# Antibody variants against a polymerase nucleotidyl transferase domain

The target is a polymerase nucleotidyl transferase domain-containing protein from the Terrabacteria group.

Target sequence: MLAVAEIADGVKEVAADYPVERIELFGSYAQNRATDNSDVDLLVEFTSLAVSLLTLSSLRRNLENRLGVSVDLVHLPLPEGSFLDVGETVMLYER

Starting Fv, numbered sequentially along each chain: VH: EVQLLESGGGLVQPGGSLRLTCATSGFTFDDYLMSWVRQAPGKGLEWVSSYREYNGLEYYADSVKGRFTISRDNSKSTLSLHMNSLRAEDSALYFCAKLEISDDDGAGLGSWGQGTLVTVSS VL: DIQMTQSPSTLSASVGDRVTITCRASQSIYKLLAWYQQKPGKAPKLLIYTASNLQSGVPSRFSGSGSGTEFTLTISSLQPDDFATYYCQHDKSRTITFGQGTKVEIK

The two are predicted to dock like this:
């Protein structure tokens, strides 16, 4: 199980190579309720609405490789209210 | 060969509604956003809305937010633009276009339909 | 939020001339810019994507350059088929915005 500081360090290192504006942590890790089975849940905003599927897959894989844990990427902006309640977030990376 | 054919344009009164459709064919497995772009008579191009095929995300220009809704039909062979609370400034030729995304994140509206005309007039 | 301003608005030129059209963004759009050609009564045609990449089937007399806030479209030797209106367009963040257009007319 990772500390939030370890997640932040890994995210900053990987995100610098991708067309990312910002990444925020949410879910169990953001709320200090993570277990050994918890995914790292990340909100991501890209520099363009048109980032390729190859770039998306590469970003997720490199984050998983760097952190050693499963990563769930959720693209910003969130649809209004109906799909996901993220709660409070922690800013990890901003371009 | 990508083919896009718009329909559903016509004459409508202010405050009225229209549903535009774009019949689509000839797509590969490449990633893309289906888009609506409009052009008022004698004016430039104005982006209206886009729909990201792989995850269903919807994007809107500020001028149409809350009034227009983009959607994809069950078969994914038809794109729709539901236009409500229409105003005179919505009068335009409405193009359906495919925003193509290259593997290195280059993007461009590479395929266009012929357009369908919407006129909002008393 | 990001304003796109083309210059000139209208340009008169002769066949064989070198033509340059400029597009300025109010803030950096990196290289997220495309160029389009439109003739009266027709749909726009993509010429250039990612500031400088020539779309398949577009003549090599068209070229694009720039990054950040300032971009150019160049036609090295204007042909009769090139009299048209040209638009730049960005796709930064969550929106797509076109410039106001540049009309290239016969002198």
């Amino acid at each position: 199980m990772l500390a939030v500081a370890e997640i932040a360090d890994g995210v900053k290192e990987v995100a610098a190579d991708y067309p990312v504006e910002r990444i925020e942590l949410f879910g169990s890790y953001a709320q200090n309720r993570a277990t050994d089975n918890s995914d790292v849940d990340l909100l991501v905003e890209f520099t363009s609405l048109a980032v390729s599927l190859l770039t998306l897959s590469s970003l997720r894989r490199n984050l998983e490789n760097r952190l050693g844990v499963s990563v769930d990427l959720v693209h910003l902006p969130l649809p209004e209210g109906s799909f996901l309640d993220v709660g409070e977030t922690v800013m990890l990376y901003e371009r | 060969e990508v083919q896009l054919l718009e329909s559903g344009g016509g004459l409508v009164q202010p405050g009225g509604s229209l549903r535009l459709t774009c019949a689509t064919s000839g797509f590969t497995f490449d990633d893309y956003l289906m888009s609506w772009v409009r052009q008022a008579p004698g004016k430039g191009l104005e982006w209206v809305s886009s729909y990201r095929e792989y995850n269903g995300l919807e994007y809107y220009a500020d001028s149409v937010k809350g009034r227009f809704t983009i959607s994809r039909d069950n078969s994914k062979s038809t794109l729709s633009l539901h236009m409500n609370s229409l105003r005179a400034e919505d009068s335009a030729l409405y193009f359906c276009a495919k925003l193509e995304i290259s593997d290195d994140d280059g993007a461009g509206l590479g395929s266009w339909g012929q357009g369908t005309l919407v006129t909002v007039s008393s | 939020d990001i304003q796109m301003t083309q210059s000139p608005s209208t340009l008169s030129a002769s066949v064989g001339d070198r033509v340059t059209i400029t597009c300025r963004a109010s803030q950096s759009i990196y290289k997220l810019l495309a160029w389009y050609q439109q003739k009266p009564g027709k749909a726009p045609k993509l010429l250039i994507y990612t500031a400088s990449n020539l779309q398949s089937g577009v003549p090599s007399r068209f070229s694009g350059s720039g990054s950040g806030t300032e971009f150019t479209l160049t036609i090295s030797s204007l042909q009769p088929d090139d009299f048209a209106t040209y638009y730049c367009q960005h796709d930064k963040s969550r929106t797509i915005t076109f410039g106001q257009g540049t009309k290239v007319e016969i002198k």

All structures here are modeled, and every effect on binding is a prediction rather than a measurement.

## Heavy p.Tyr54His

The predicted consequence of heavy p.Tyr54His is greatly weakened binding. In CDR-H2, the tyrosine lies against target Leu53, Leu56 and His75, hydrogen-bonding to the last. With histidine the antibody shifts pose, and this residue only grazes target Arg60, Glu64 and Ser70 to Asp72. The starting pose may depend on the tyrosine's contacts, so it stays.

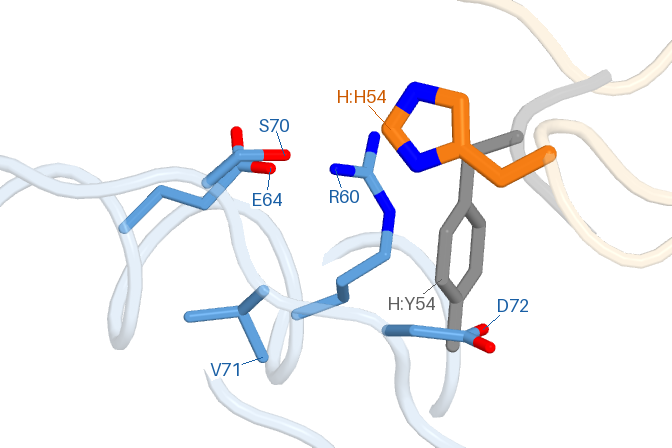
Heavy p.Tyr54His near target Arg60, Glu64 and Ser70 to Asp72, with the old binder overlaid on the new pose (old side chain gray, new orange, target blue). Each close-up shows one of several predicted models, with close polar atoms joined by dashes; the discussion ignores those that don't recur across predictions.

## Light p.Arg94Ser

Following light p.Arg94Ser, the antibody is expected to bind far more weakly. This CDR-L3 arginine, although close to the like-charged target Arg22, forms a salt bridge with target Glu45 and rests on Pro77. Serine offers neither charge nor reach, which may be why no reliable pose emerges.

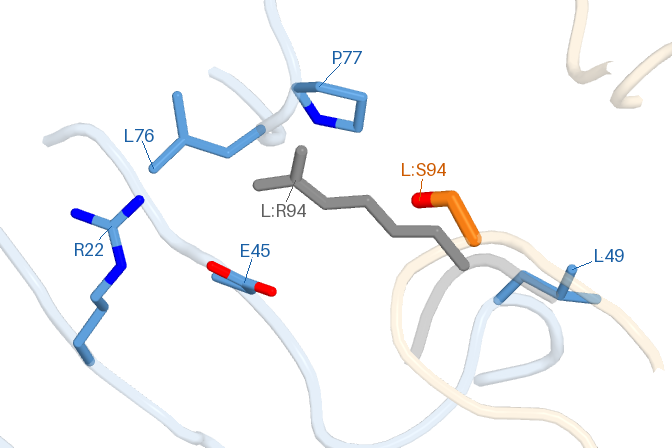
Light p.Arg94Ser overlaid on the earlier pose, near target Arg22, Glu45 and Pro77.

## Heavy p.Leu57Ala

Introduced into the starting design, heavy p.Leu57Ala is predicted to be neutral. The CDR-H2 leucine only brushes target His75 and Pro77, and alanine brushes Pro77 and Pro79. Elsewhere, gains and losses appear to cancel: light Asp91 gains a backbone bond to target Leu49, while heavy Asp103 loses one to target Ser52. The substitution is not kept.

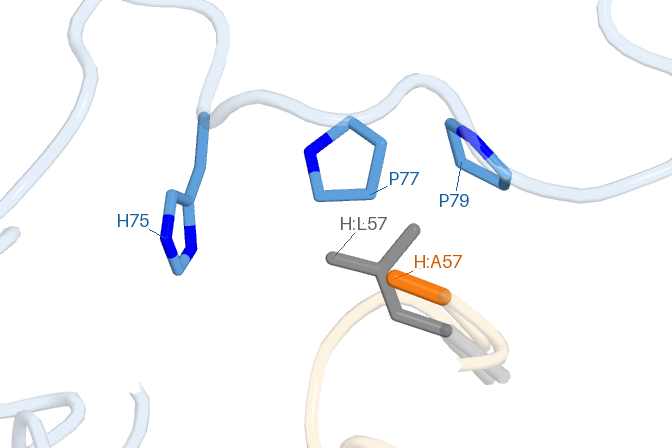
Heavy p.Leu57Ala beside target His75, Pro77 and Pro79.

## Light p.Ile96Met

Our model suggests that light p.Ile96Met hinders recognition. Both side chains pack against target Leu49 from CDR-L3. However, heavy Asp31 loses target Leu53 and heavy Asp103 loses target Ser52 and Leu54, although heavy Leu99 picks up target Ala50. The longer, unbranched methionine may subtly reseat the antibody.

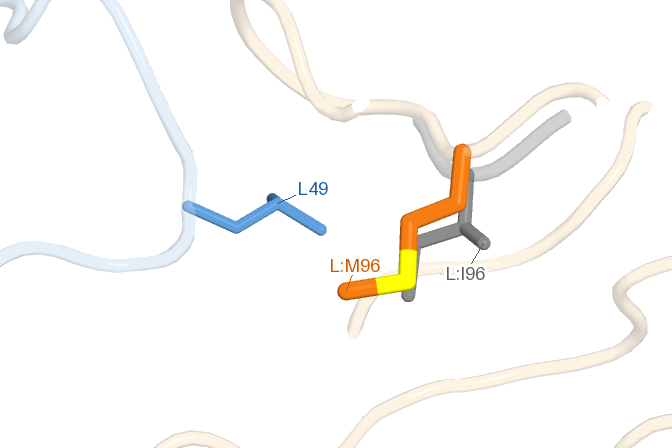
Light p.Ile96Met against target Leu49.

## Light p.Ser93Thr

With light p.Ser93Thr, the antibody is predicted to bind much less strongly. The serine's backbone hydrogen-bonds to the backbone of target Thr47 and Leu49, whereas the variant has no dependable pose. Threonine's extra methyl group may disturb this close pairing of loops.

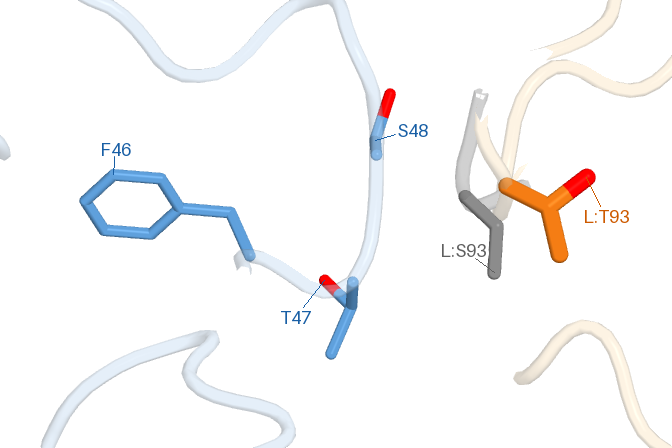
Light p.Ser93Thr overlaid on the earlier pose, beside target Phe46, Thr47 and Ser48.

## Light p.Arg94Asn

One would expect the light p.Arg94Asn variant to bind far more weakly than the starting design. Like serine, asparagine is short and neutral, and it too leaves the pose uncertain. Arginine's salt bridge to target Glu45 and packing on Pro77 probably outweigh any repulsion from target Arg22.

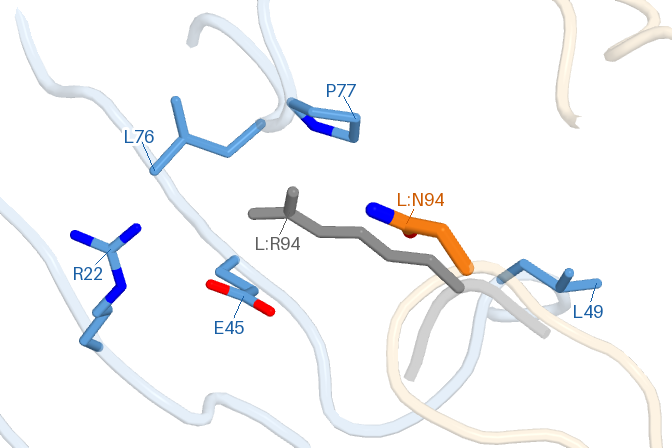
Light p.Arg94Asn overlaid on the earlier pose, near target Arg22, Glu45 and Pro77.

## Heavy p.Arg52Asn

The computed consequence of heavy p.Arg52Asn is a large loss of binding. From CDR-H2, arginine hydrogen-bonds to the backbone of target Leu49 and Val51. Asparagine can donate hydrogen bonds but is probably too short to make these, and the complex finds no convincing arrangement.

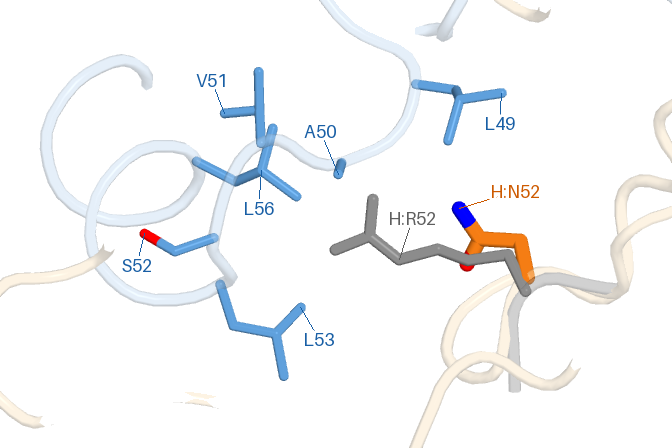
Heavy p.Arg52Asn overlaid on the earlier pose, facing target Leu49 to Leu53 and Leu56.

## Heavy p.Asn55Arg

Following heavy p.Asn55Arg, predicted binding is much weaker. This CDR-H2 asparagine makes only glancing contact with target His75, yet the variant lacks a trustworthy pose. So slight a contact does not explain the loss.

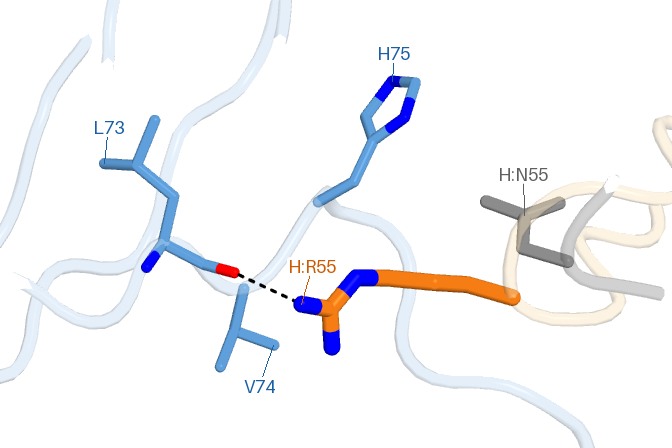
Heavy p.Asn55Arg near target Leu73, Val74 and His75.

## Heavy p.Asn55Ser

Introduced into the same design, heavy p.Asn55Ser is a major setback for modeled binding, again without a settled pose. Since both a larger and a smaller residue fare badly, asparagine may matter more for the shape of CDR-H2 than for touching target His75. The starting design remains the best design so far.

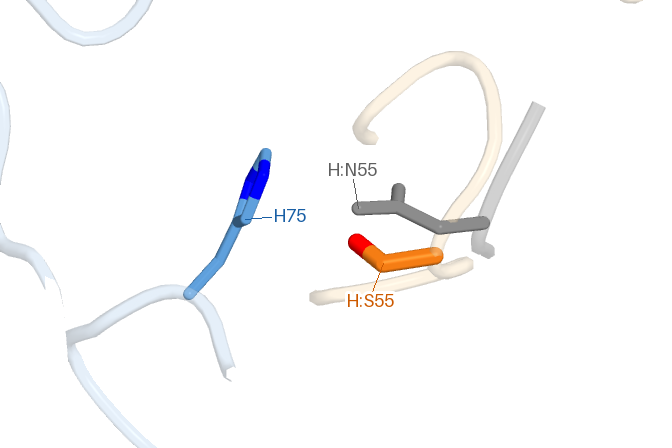
Heavy p.Asn55Ser near target His75.

## Heavy p.Glu58Lys

Our model suggests that heavy p.Glu58Lys enhances recognition. The CDR-H2 glutamate has no persistent target contact, while lysine just reaches target Glu80. Reversing the charge plausibly turns repulsion into attraction, which can act without tight packing. This variant becomes the best design so far.

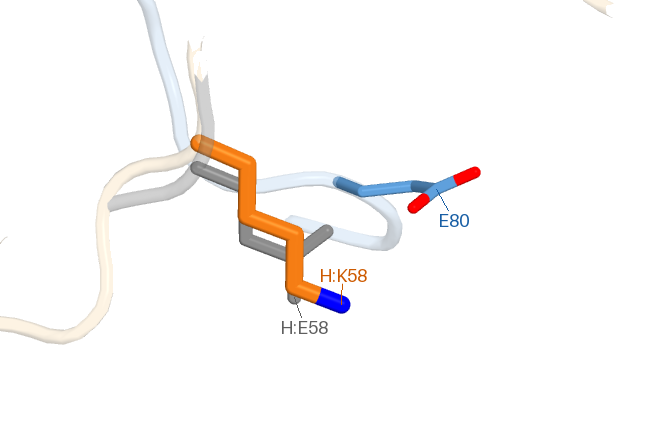
Heavy p.Glu58Lys near target Glu80.

## Light p.Asp91His

If light p.Asp91His is added, the antibody is expected to bind more strongly. The CDR-L3 aspartate hydrogen-bonds to target Ser48 through backbone and side chain, whereas histidine only skims target Thr47 to Ala50. These contacts do not account for the gain, though removing a negative charge from the interface may help. It is carried forward with heavy Lys58.

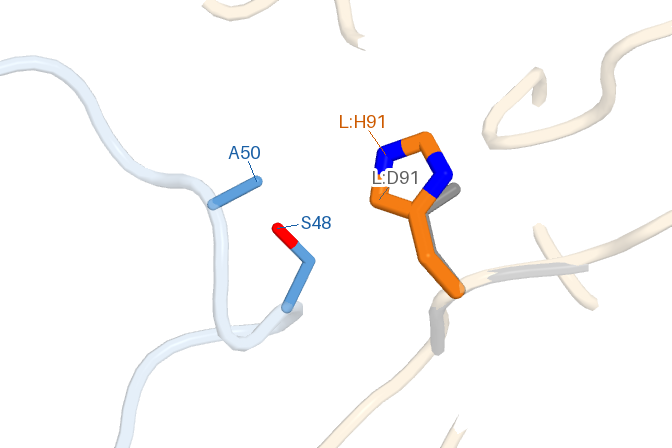
Light p.Asp91His beside target Ser48 and Ala50.

## Light p.Ser93Arg

One would expect the light p.Ser93Arg variant to bind more weakly than the best design so far. Arginine gains salt bridges to target Glu21 and Glu45, but the backbone bond to target Leu49 passes to light Lys92. Light Tyr30 loses target Glu21 and Thr47, and light Leu32 loses target Ser48. As with threonine, extra bulk seems to unsettle the fit, so serine stays.

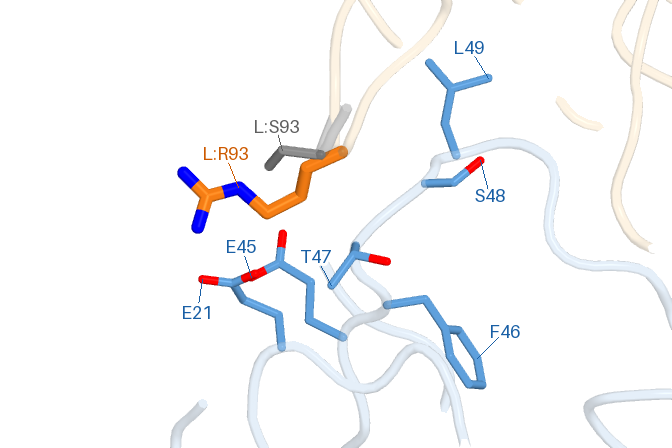
Light p.Ser93Arg with target Glu21 and Glu45 to Leu49.

## Heavy p.Tyr54His with heavy Lys58 and light His91

In this background, the predicted consequence of heavy p.Tyr54His is preserved binding. Tyrosine here packs against target Leu53 and Leu56 without bonding to His75, and histidine retains Leu53. The two adopted substitutions may have made the pose less reliant on this position. With no gain, histidine is set aside.

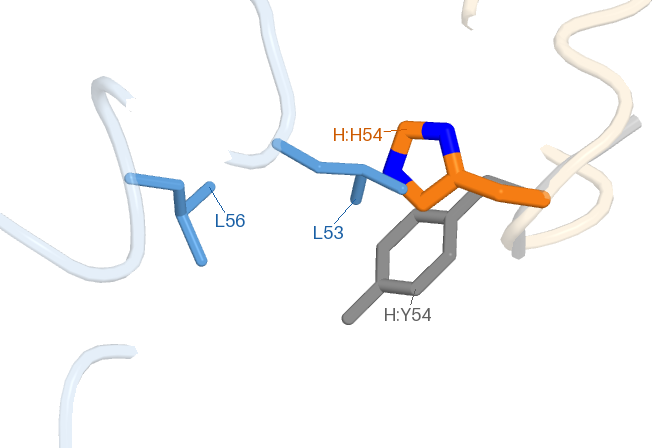
Heavy p.Tyr54His beside target Leu53 and Leu56.

## Heavy p.Tyr54Ser

Following heavy p.Tyr54Ser, the antibody is predicted to bind about as strongly as before. Serine also keeps target Leu53 and gives up Leu56, suggesting that an aromatic ring is dispensable in this background. Tyrosine nevertheless stays.

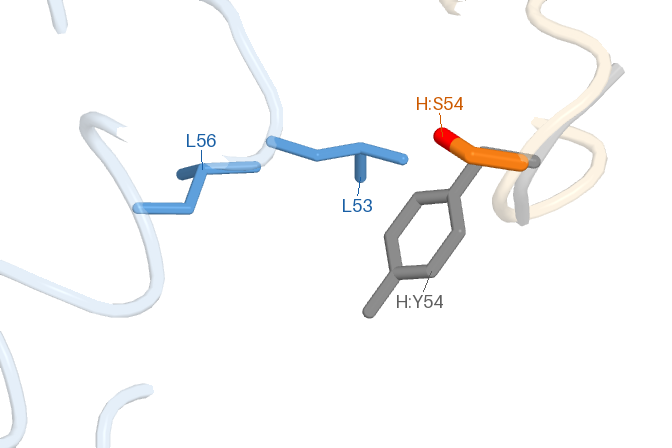
Heavy p.Tyr54Ser beside target Leu53 and Leu56.

## Heavy p.Leu57Ala with heavy Lys58 and light His91

Introduced into the best design so far, heavy p.Leu57Ala improves predicted binding. Leucine now packs against target Pro79, while alanine merely brushes Pro77 and Pro79. Heavy Lys58 settles against target Glu80, heavy Arg52 against target His75, and heavy Asp31 against target Ser52. The cost is hydrogen bonds from heavy Arg52 to target Val51 and light Tyr30 to target Glu21. The smaller residue may let lysine approach its partner, which would explain why it gave no benefit beside glutamate. It is kept.

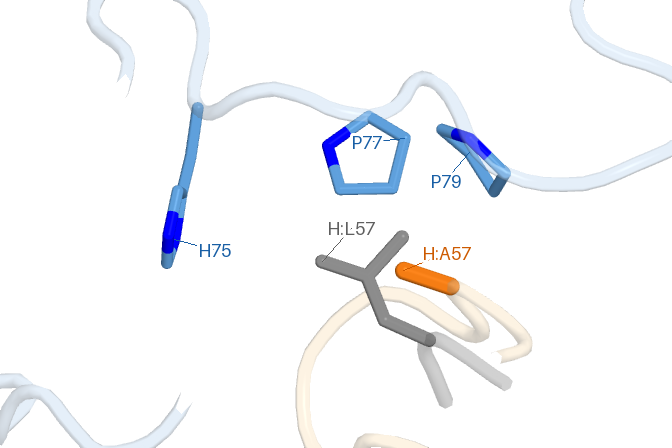
Heavy p.Leu57Ala beside target His75, Pro77 and Pro79.

## Heavy p.Leu57Ala + p.Glu58Lys with light p.Asp91His

This combination is the best overall, predicted to bind far better than the starting design. In its well-defined model, heavy Lys58 forms a salt bridge with target Glu80, light His91 hydrogen-bonds to target Ser48, and heavy Tyr54 bonds to target His75.

Final sequence: VH: EVQLLESGGGLVQPGGSLRLTCATSGFTFDDYLMSWVRQAPGKGLEWVSSYREYNGAKYYADSVKGRFTISRDNSKSTLSLHMNSLRAEDSALYFCAKLEISDDDGAGLGSWGQGTLVTVSS VL: DIQMTQSPSTLSASVGDRVTITCRASQSIYKLLAWYQQKPGKAPKLLIYTASNLQSGVPSRFSGSGSGTEFTLTISSLQPDDFATYYCQHHKSRTITFGQGTKVEIK

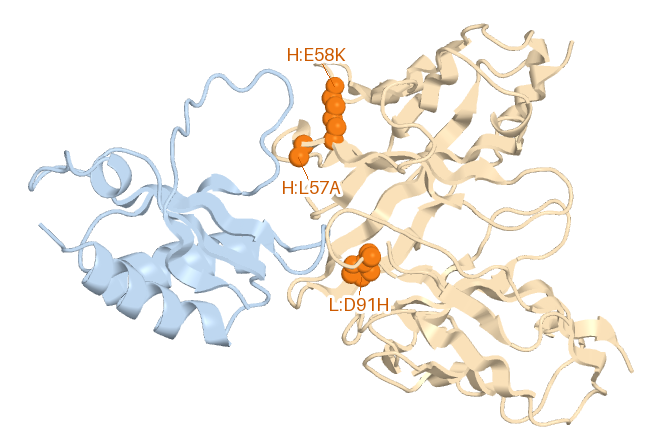
The final complex, with target pale blue, antibody pale orange and substituted side chains as orange spheres.

## What this target wants

The predictions favor a close hold on the target loop from Thr47 to Ser52. This calls for small serine at light 93, histidine at light 91, long hydrogen-bonding arginine at heavy 52, and branched isoleucine at light 96 against target Leu49. Heavy Ile101, Asp103 and Asp105 extend the hold toward the following helix, though they remain untested.

On the flanks, the models favor positive side chains at light 94 and heavy 58, facing target Glu45 and Glu80, with alanine at heavy 57 once that lysine is present. Heavy 54 accepts smaller residues in the improved background, but tyrosine is the safer choice.

The predictions argue against shortening heavy Arg52 or light Arg94, replacing heavy Asn55, putting methionine at light 96, or enlarging light Ser93, even for new salt bridges.